# Fitting a minibinder to a GyrI-like domain

How does a small protein cover a surface where greasy and charged groups sit side by side? This site, on a GyrI-like domain-containing protein from a Rhizobiaceae bacterium, mixes tryptophans and prolines with arginines and acidic residues. Burying the rings can pay, but burying a charge without a partner usually costs.

The target: MCLMCGDATLDHAFGLTERPAHRLAGRFWSGTFEEAAKGALHPLIEAAKELSARSADLWKSPIVGLTWNDRPDDFRYFVGIETEHSAVGFDQLDVPEMQCAGLWHAPGAGTVVESYGRLMRGLKEAGIARDQSFCDQREEYPPDIDLTAPPSLRLLLPVRR

The starting 65-residue minibinder: MKYFKVKISEEKYDEILELLKSSKDKADWEIYEQEKDGKPEYYLLIMSDKKSGKEFLEKVLKILK

This is the structural model for those sequences.
């Protein structure tokens, strides 16, 4: 059943999904939200796109972004793709299995912050608790995202089962 | 979970929508827009474990050929 398909009884605008344990190849970054808003993450996302492009497979990993809001003035971020292989110049990160609540964000729906607000409100109304034991947020970009335009991406919050 | 992205021409947009609406198995998909050179481009993103997605993709590609 698709919880994101506009069923009126699901005005909370989110769906539940599973992500099995997996490994990412990518890069860490840390900084302020202002730095990120000015495009500081773009080089990391472009690097992940280049790594993804090395595969001839038409079915691609999304570009995965993970957020840790564990510092008062800034945050940590990781951007990568799912692969079992190491790559020169990239870190590896093991991600545990997780259940996530999520929605698709499109630019016409407002800002990403507003979309997270809708998602958080839906969780509160449904009585679903977040699981912040590994990361605070997971974002999934289309594999060949064009960063010169406002983003479309899947926003995910890990949740307790 | 793997993603397959395919561009949808305006010409085929309605046929793709009819396929998506007629699918009783509810494939995991999103249609989204990206602007290129000041004009919108539309994409279908299929999200699948490959087996079920491949069958759905074949139907999509027949429409887009």
């Amino acid at each position: 059943m698709c919880l994101m398909c506009g069923d009126a009884t699901l005005d909370h605008a989110f769906g539940l999904t599973e992500r099995p344990a997996h490994r990412l190849a990518g890069r860490f970054w840390s900084g302020t939200f202002e730095e990120a808003a000015k495009g500081a993450l773009h080089p990391l996302i472009e690097a992940a796109k280049e790594l993804s492009a090395r595969s001839a497979d038409l079915w691609k990993s999304p570009i995965v972004g993970l957020t840790w809001n564990d510092r008062p003035d800034d945050f940590r971020y990781f951007v990568g793709i799912e692969t079992e292989h190491s790559a020169v110049g990239f870190d590896q990160l093991d991600v545990p299995e997780m259940q996530c609540a999520g929605l698709w964000h499109a630019p016409g729906a407002g800002t990403v912050v507003e979309s997270y607000g809708r998602l958080m409100r839906g969780l509160k109304e449904a009585g679903i608790a977040r699981d912040q034991s590994f990361c605070d947020q997971r974002e999934e970009y289309p594999p060949d995202i064009d960063l010169t335009a406002p983003p479309s991406l899947r926003l995910l919050l890990p949740v307790r089962r | 979970m793997k993603y397959f992205k395919v561009k949808i021409s305006e010409e085929k947009y309605d046929e793709i929508l009819e396929l998506l609406k007629s699918s009783k198995d509810k494939a995991d998909w999103e249609i989204y827009e990206q602007e290129k050179d000041g004009k919108p481009e539309y994409y279908l993103l299929i999200m699948s474990d490959k087996k079920s997605g491949k069958e759905f993709l074949e139907k999509v590609l027949k429409i887009l050929k």

All structures and outcomes here were computed, and none was measured at the bench. Each variant was built on the current lead, initially the starting design, and compared with it.

## The first and second strands

The Y3F+E30A variant showed poorer predicted binding. On the binder's first strand, Y3 had hydrogen-bonded to target E140, while E30 on the second had formed a salt bridge with target R154. Neither replacement side chain can make those bonds, and the variant could not be placed reliably.

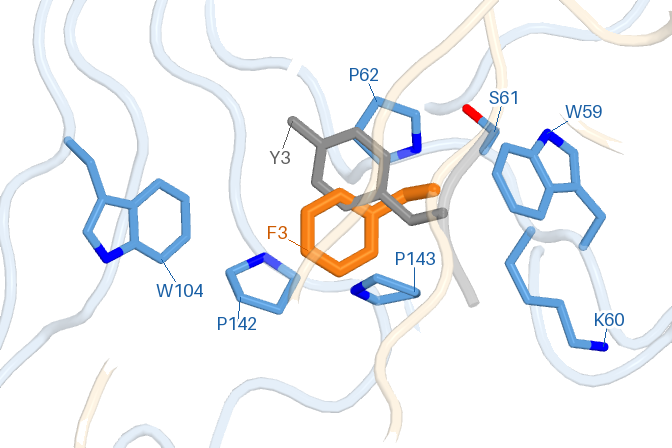
Y3F near target K60, P62 and P143, with the old side chain gray, the new one orange and target residues blue. Dashes in these pictures mark polar contacts in a single prediction; only those that persist from model to model count as bonds in the text.

For E30L+L57Y, predicted affinity was compromised. The same salt bridge was removed, and L57, on the second helix beside target W59, became a bulkier aromatic. With no trustworthy pose, the blame could not be divided.

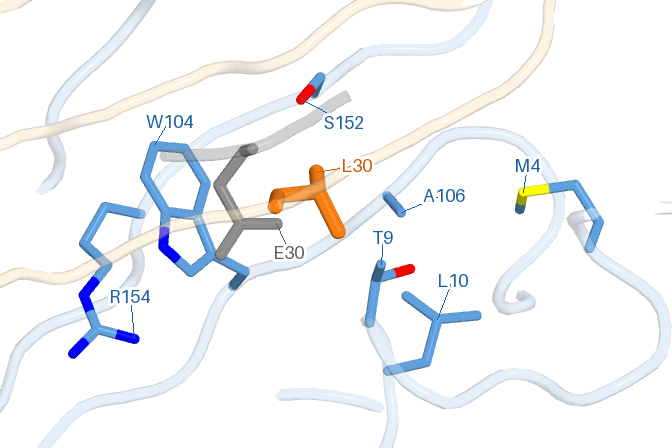
E30L with target W104, A106 and R154.

The F4A+I31L variant was predicted to bind more avidly, and became the current lead. On the first strand, alanine kept phenylalanine's contact with target W59 but lost L58. The binder shifted, and position 31, previously without a stable contact, formed backbone hydrogen bonds with target L3 and M4. Binder Y3 traded its bond to target E140 for contact with W104. Since side chains do not make backbone bonds, the changes may have helped by reseating the binder.

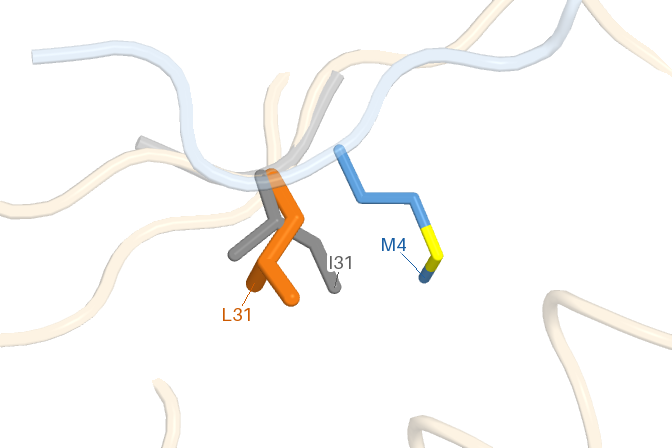
I31L beside target M4, with the old binder overlaid on the new pose.

W29P+E33I+D49Y was a large predicted loss and left no credible pose. Binder W29 and E33 had made backbone hydrogen bonds with target G6 and M1, respectively, while loop residue D49 had paired with target R19 and R154. Proline lacks a backbone NH and tyrosine lacks the charge, so either could have hurt.

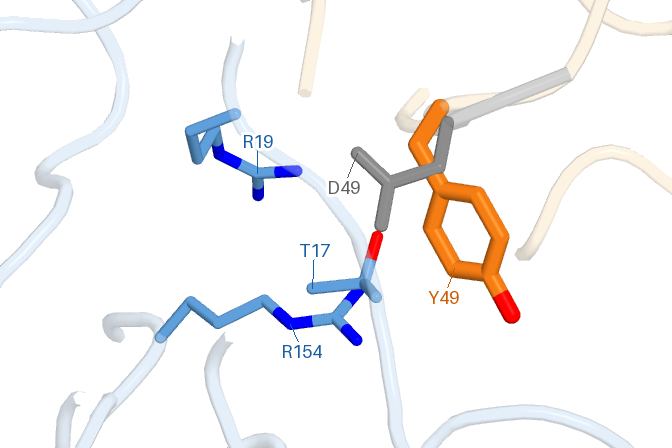
D49Y near target R19 and R154, overlaid on the earlier design's pose.

Modelled binding after D28R+D49N+L61I was reduced. On the second strand, D28 had rested against target T9, whereas arginine only grazed A8, L10 and W104. Binder I61 kept leucine's contact with target L58, but neutral N49 lost the salt bridges. Adding net positive charge near target arginines was a plausible liability.

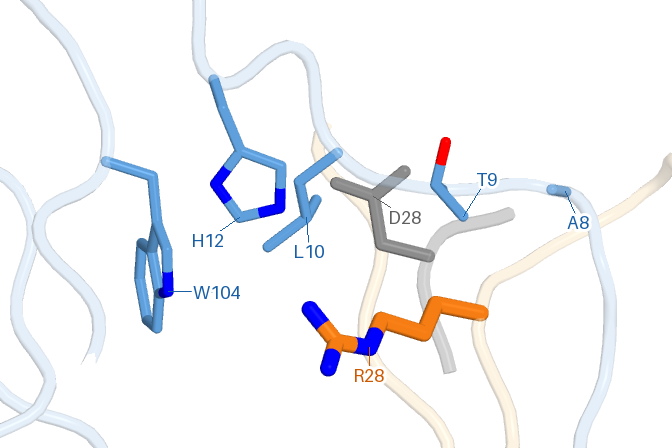
D28R among target A8, T9, L10 and W104.

The predicted consequence of Y3E+L31M was preserved binding, and the lead stayed. Binder E3 kept the backbone bond to target K60 but lost W104 and P142, and binder M31 only brushed target M4. In the shifted pose, binder E30 paired with target R154 and binder M1 hydrogen-bonded to target E82, perhaps compensating.

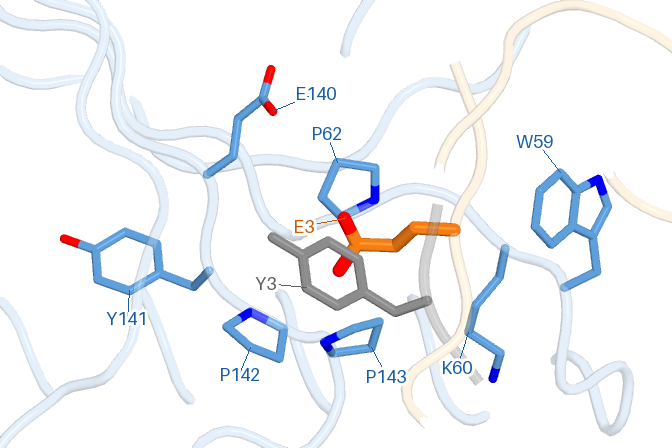
Y3E near target K60, P62 and P143.

## Around the target's tryptophans

The L20V+S48T variant showed much poorer predicted binding, with no dependable pose. L20, on the binder's first helix, had touched target M4, and S48, on its third strand, had touched target W59. Both replacements branch close to the backbone, which may have been awkward in a helix or against the flat indole ring.

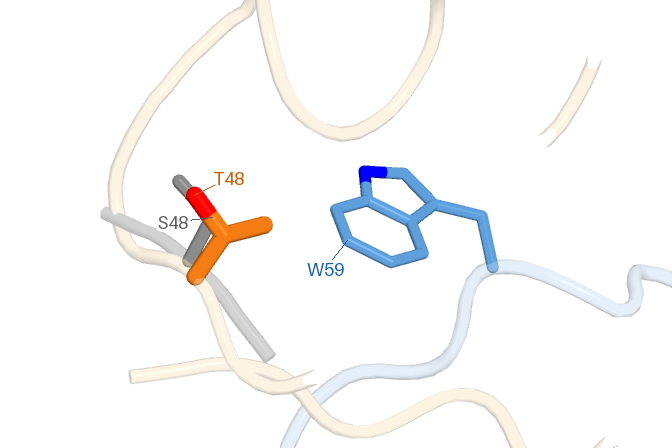
S48T beside target W59, overlaid on the earlier design's pose.

For M1Y+K2I+E33L, predicted affinity was severely compromised. Binder M1 had lain against target W104 and R154, binder K2 along target W59, K60 and S61, and binder E33 beside the target's N-terminus. Stiffer side chains at the first two positions may have fitted badly, though the uncertain pose left this open.

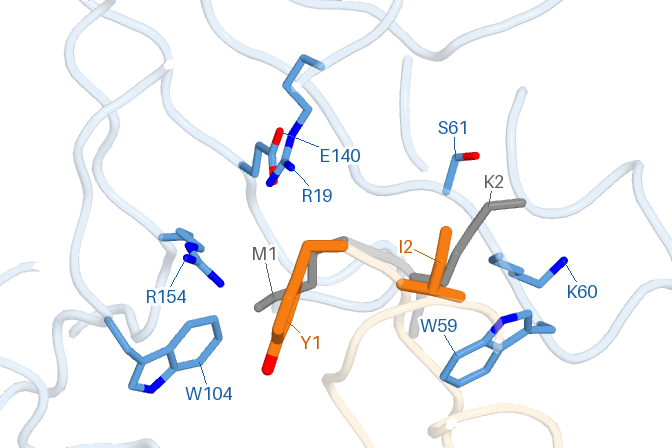
M1Y+K2I near target W59, K60, W104 and R154, overlaid on the earlier design's pose.

The Y3F+L45N variant was predicted to bind more avidly and became the current lead. Binder F3 kept tyrosine's contacts with target K60, P62, W104, P142 and P143, and added Y141. The hydroxyl had already lost its target partner, so a plain ring plausibly suited this proline-rich patch. Third-strand position 45 had no persistent contact before or after, leaving its contribution unexplained.

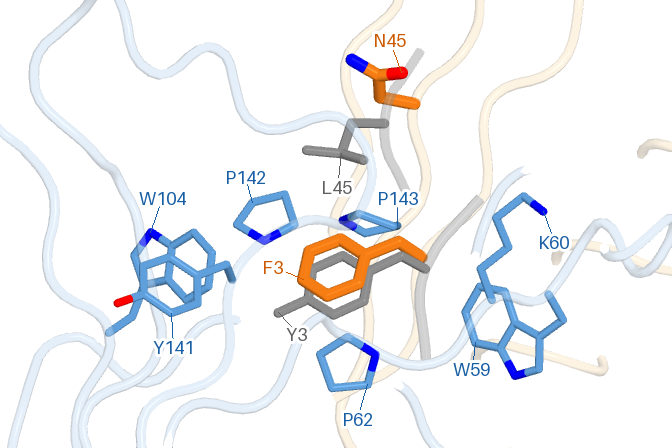
Y3F+L45N with target P62, W104, Y141 and P143.

L20K+K54L was a large predicted loss, with no reliable placement. It put a charge where binder L20 had met target M4 and replaced the second-helix lysine that had leaned on target W59. Lysine's long chain can cover a ring while keeping its charge in water, a fit leucine may not have reproduced.

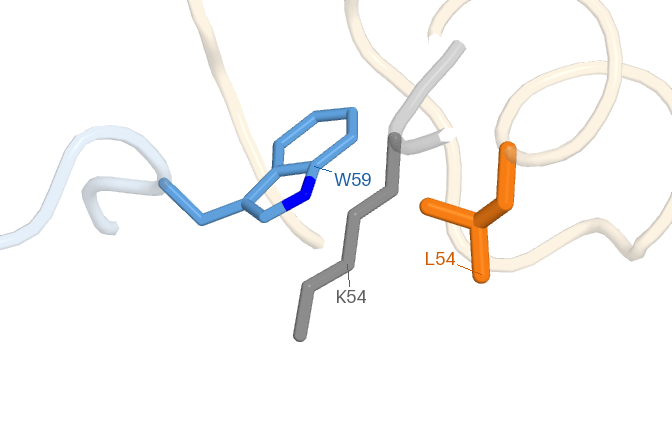
K54L next to target W59.

Modelled binding after F3H+D28R was reduced. The smaller, more polar histidine lost target W104 and Y141. Binder D28 had been hydrogen-bonding to the backbone of target A8, T9 and L10, and arginine instead lay against D7 and W104. Because an earlier variant had tolerated glutamate at position 3, the lost aspartate bonds were a reasonable suspect.

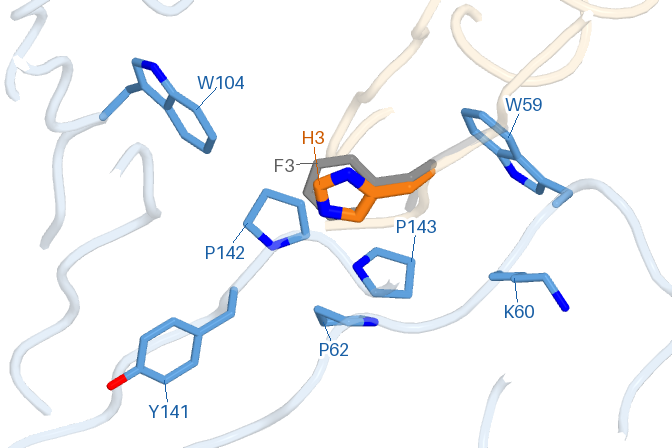
F3H among target P62, W104, Y141 and P143.

## The target's N-terminal stretch

The predicted consequence of D25E+L31I+S48I was greatly weakened binding, without a convincing pose. Loop residue D25 had made no lasting target contact, and binder L31 had paired with the backbone of target L3 and M4. Binder S48 again gave way to a branched side chain, suggesting limited room beside target W59, though that change was not isolated.

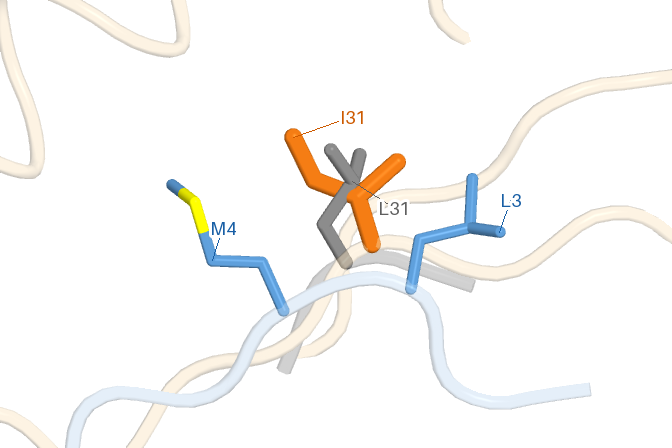
L31I by target L3 and M4, overlaid on the earlier design's pose.

The Y13R+L31N+Y42I variant showed essentially unchanged predicted binding and was not carried forward. Binder R13, on the first helix, met target L3 more fully than tyrosine had, and third-strand I42 kept its contact with L3. Binder N31 lost the strand pairing but still hydrogen-bonded to the target M4 backbone, while binder W29 moved its backbone bond from target G6 to T9. This stretch seemed to accept alternative arrangements.

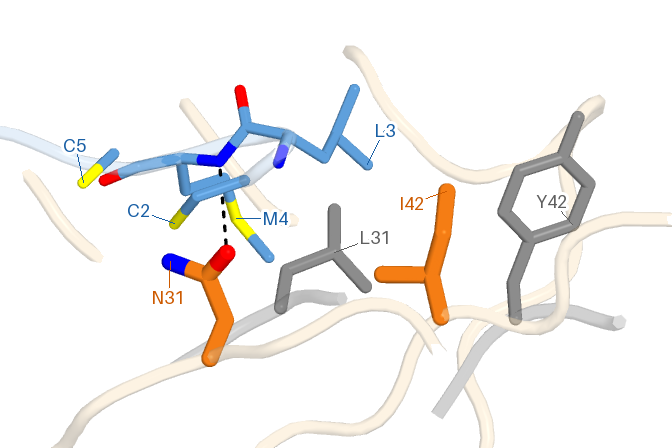
L31N+Y42I alongside target L3 and M4.

For D28V+L57N, predicted affinity was severely compromised, and the pose was unresolved. Valine could not replace aspartate's side-chain hydrogen bonds to the target backbone, and asparagine put a polar group where leucine had covered target W59. Either loss could have mattered.

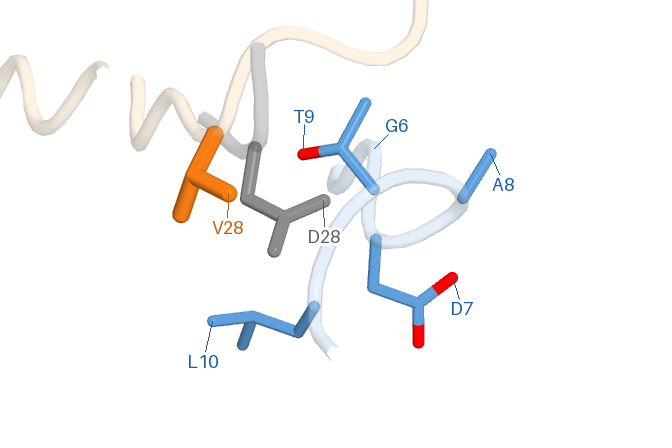
D28V near target A8, T9 and L10, overlaid on the earlier design's pose.

## The faces of target W104 and W59

The K21H+E30L+M47I variant was predicted to bind far more avidly and became the current lead. The binder shifted again. Its position 30 moved from target C2 and C5 to W104 and A106, and its position 47 from target L10 to W104 and E140. First-helix H21 only skimmed target L10, where lysine had made no regular contact.

Aliphatic side chains against the tryptophan offered a plausible explanation, although no single change could be credited. E30L had fared poorly earlier, with a different companion change and when glutamate still held a salt bridge, so its value probably depended on context.

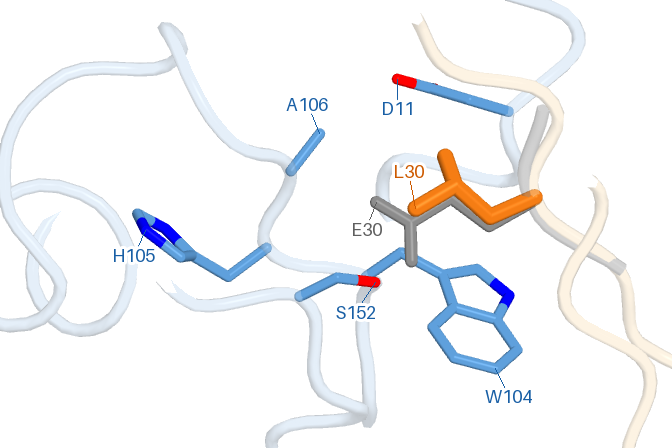
E30L with target W104 and A106, with the old binder overlaid on the new pose.

A4M+Y42M was a large predicted loss. Binder M4 touched target L58 and W59, as alanine had by then, and binder position 42 had no lasting target contact before or after. However, binder K54 lost target W59 and binder L57 lost target L58. The longer side chain at position 4 may have pushed the second helix away.

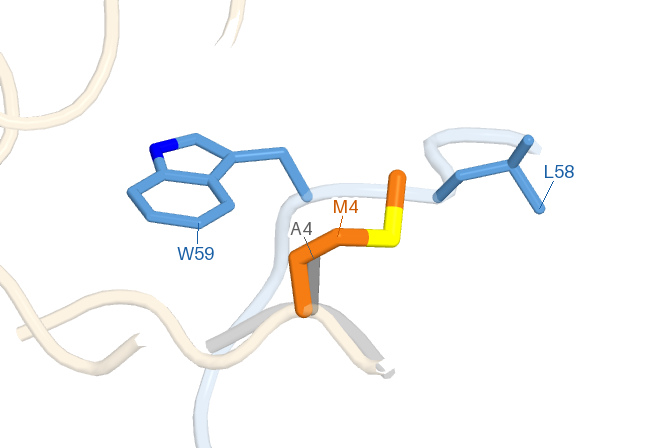
A4M against target L58 and W59.

## What this target wants

The best design carried F4A+I31L, Y3F+L45N and K21H+E30L+M47I. It was predicted to bind far better than the start, with a confidently modelled interface.

Its sequence: MKFAKVKISEEKYDEILELLHSSKDKADWLLYEQEKDGKPEYYLNIISDKKSGKEFLEKVLKILK

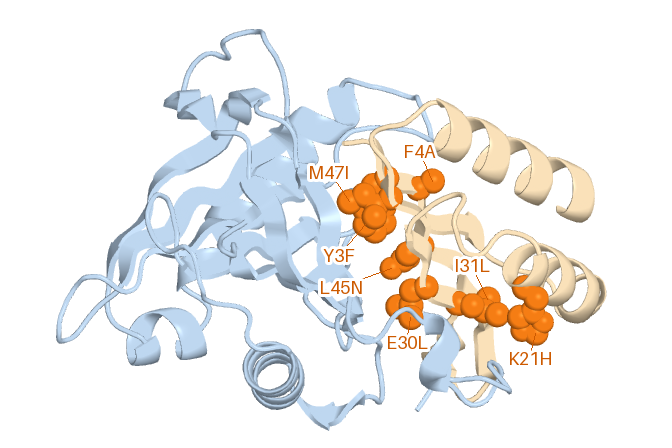
The whole final complex, with the target pale blue, the binder pale orange and side chains that differ from the start as orange spheres.

The predictions favor a first strand that hydrogen-bonds through its backbone to target K60, with phenylalanine at binder position 3 among target P62, W104, Y141, P142 and P143. They favor aliphatic side chains at binder positions 30 and 47 against target W104. Around target L58 and W59, they favor small residues at binder positions 4 and 48, with K2, I46, K54, L57 and L61 completing the cover.

Polar partners finished the modelled interface: binder D28 paired with target R154, binder N45 hydrogen-bonded to target S152, and the binder M1 backbone to target E82.

The predictions argue against adding bulk at binder positions 4 and 48, replacing its L20 or L57, or giving up its D28. Those warnings all came from combined changes, and contacts moved with the pose, so each is best checked against the current structure.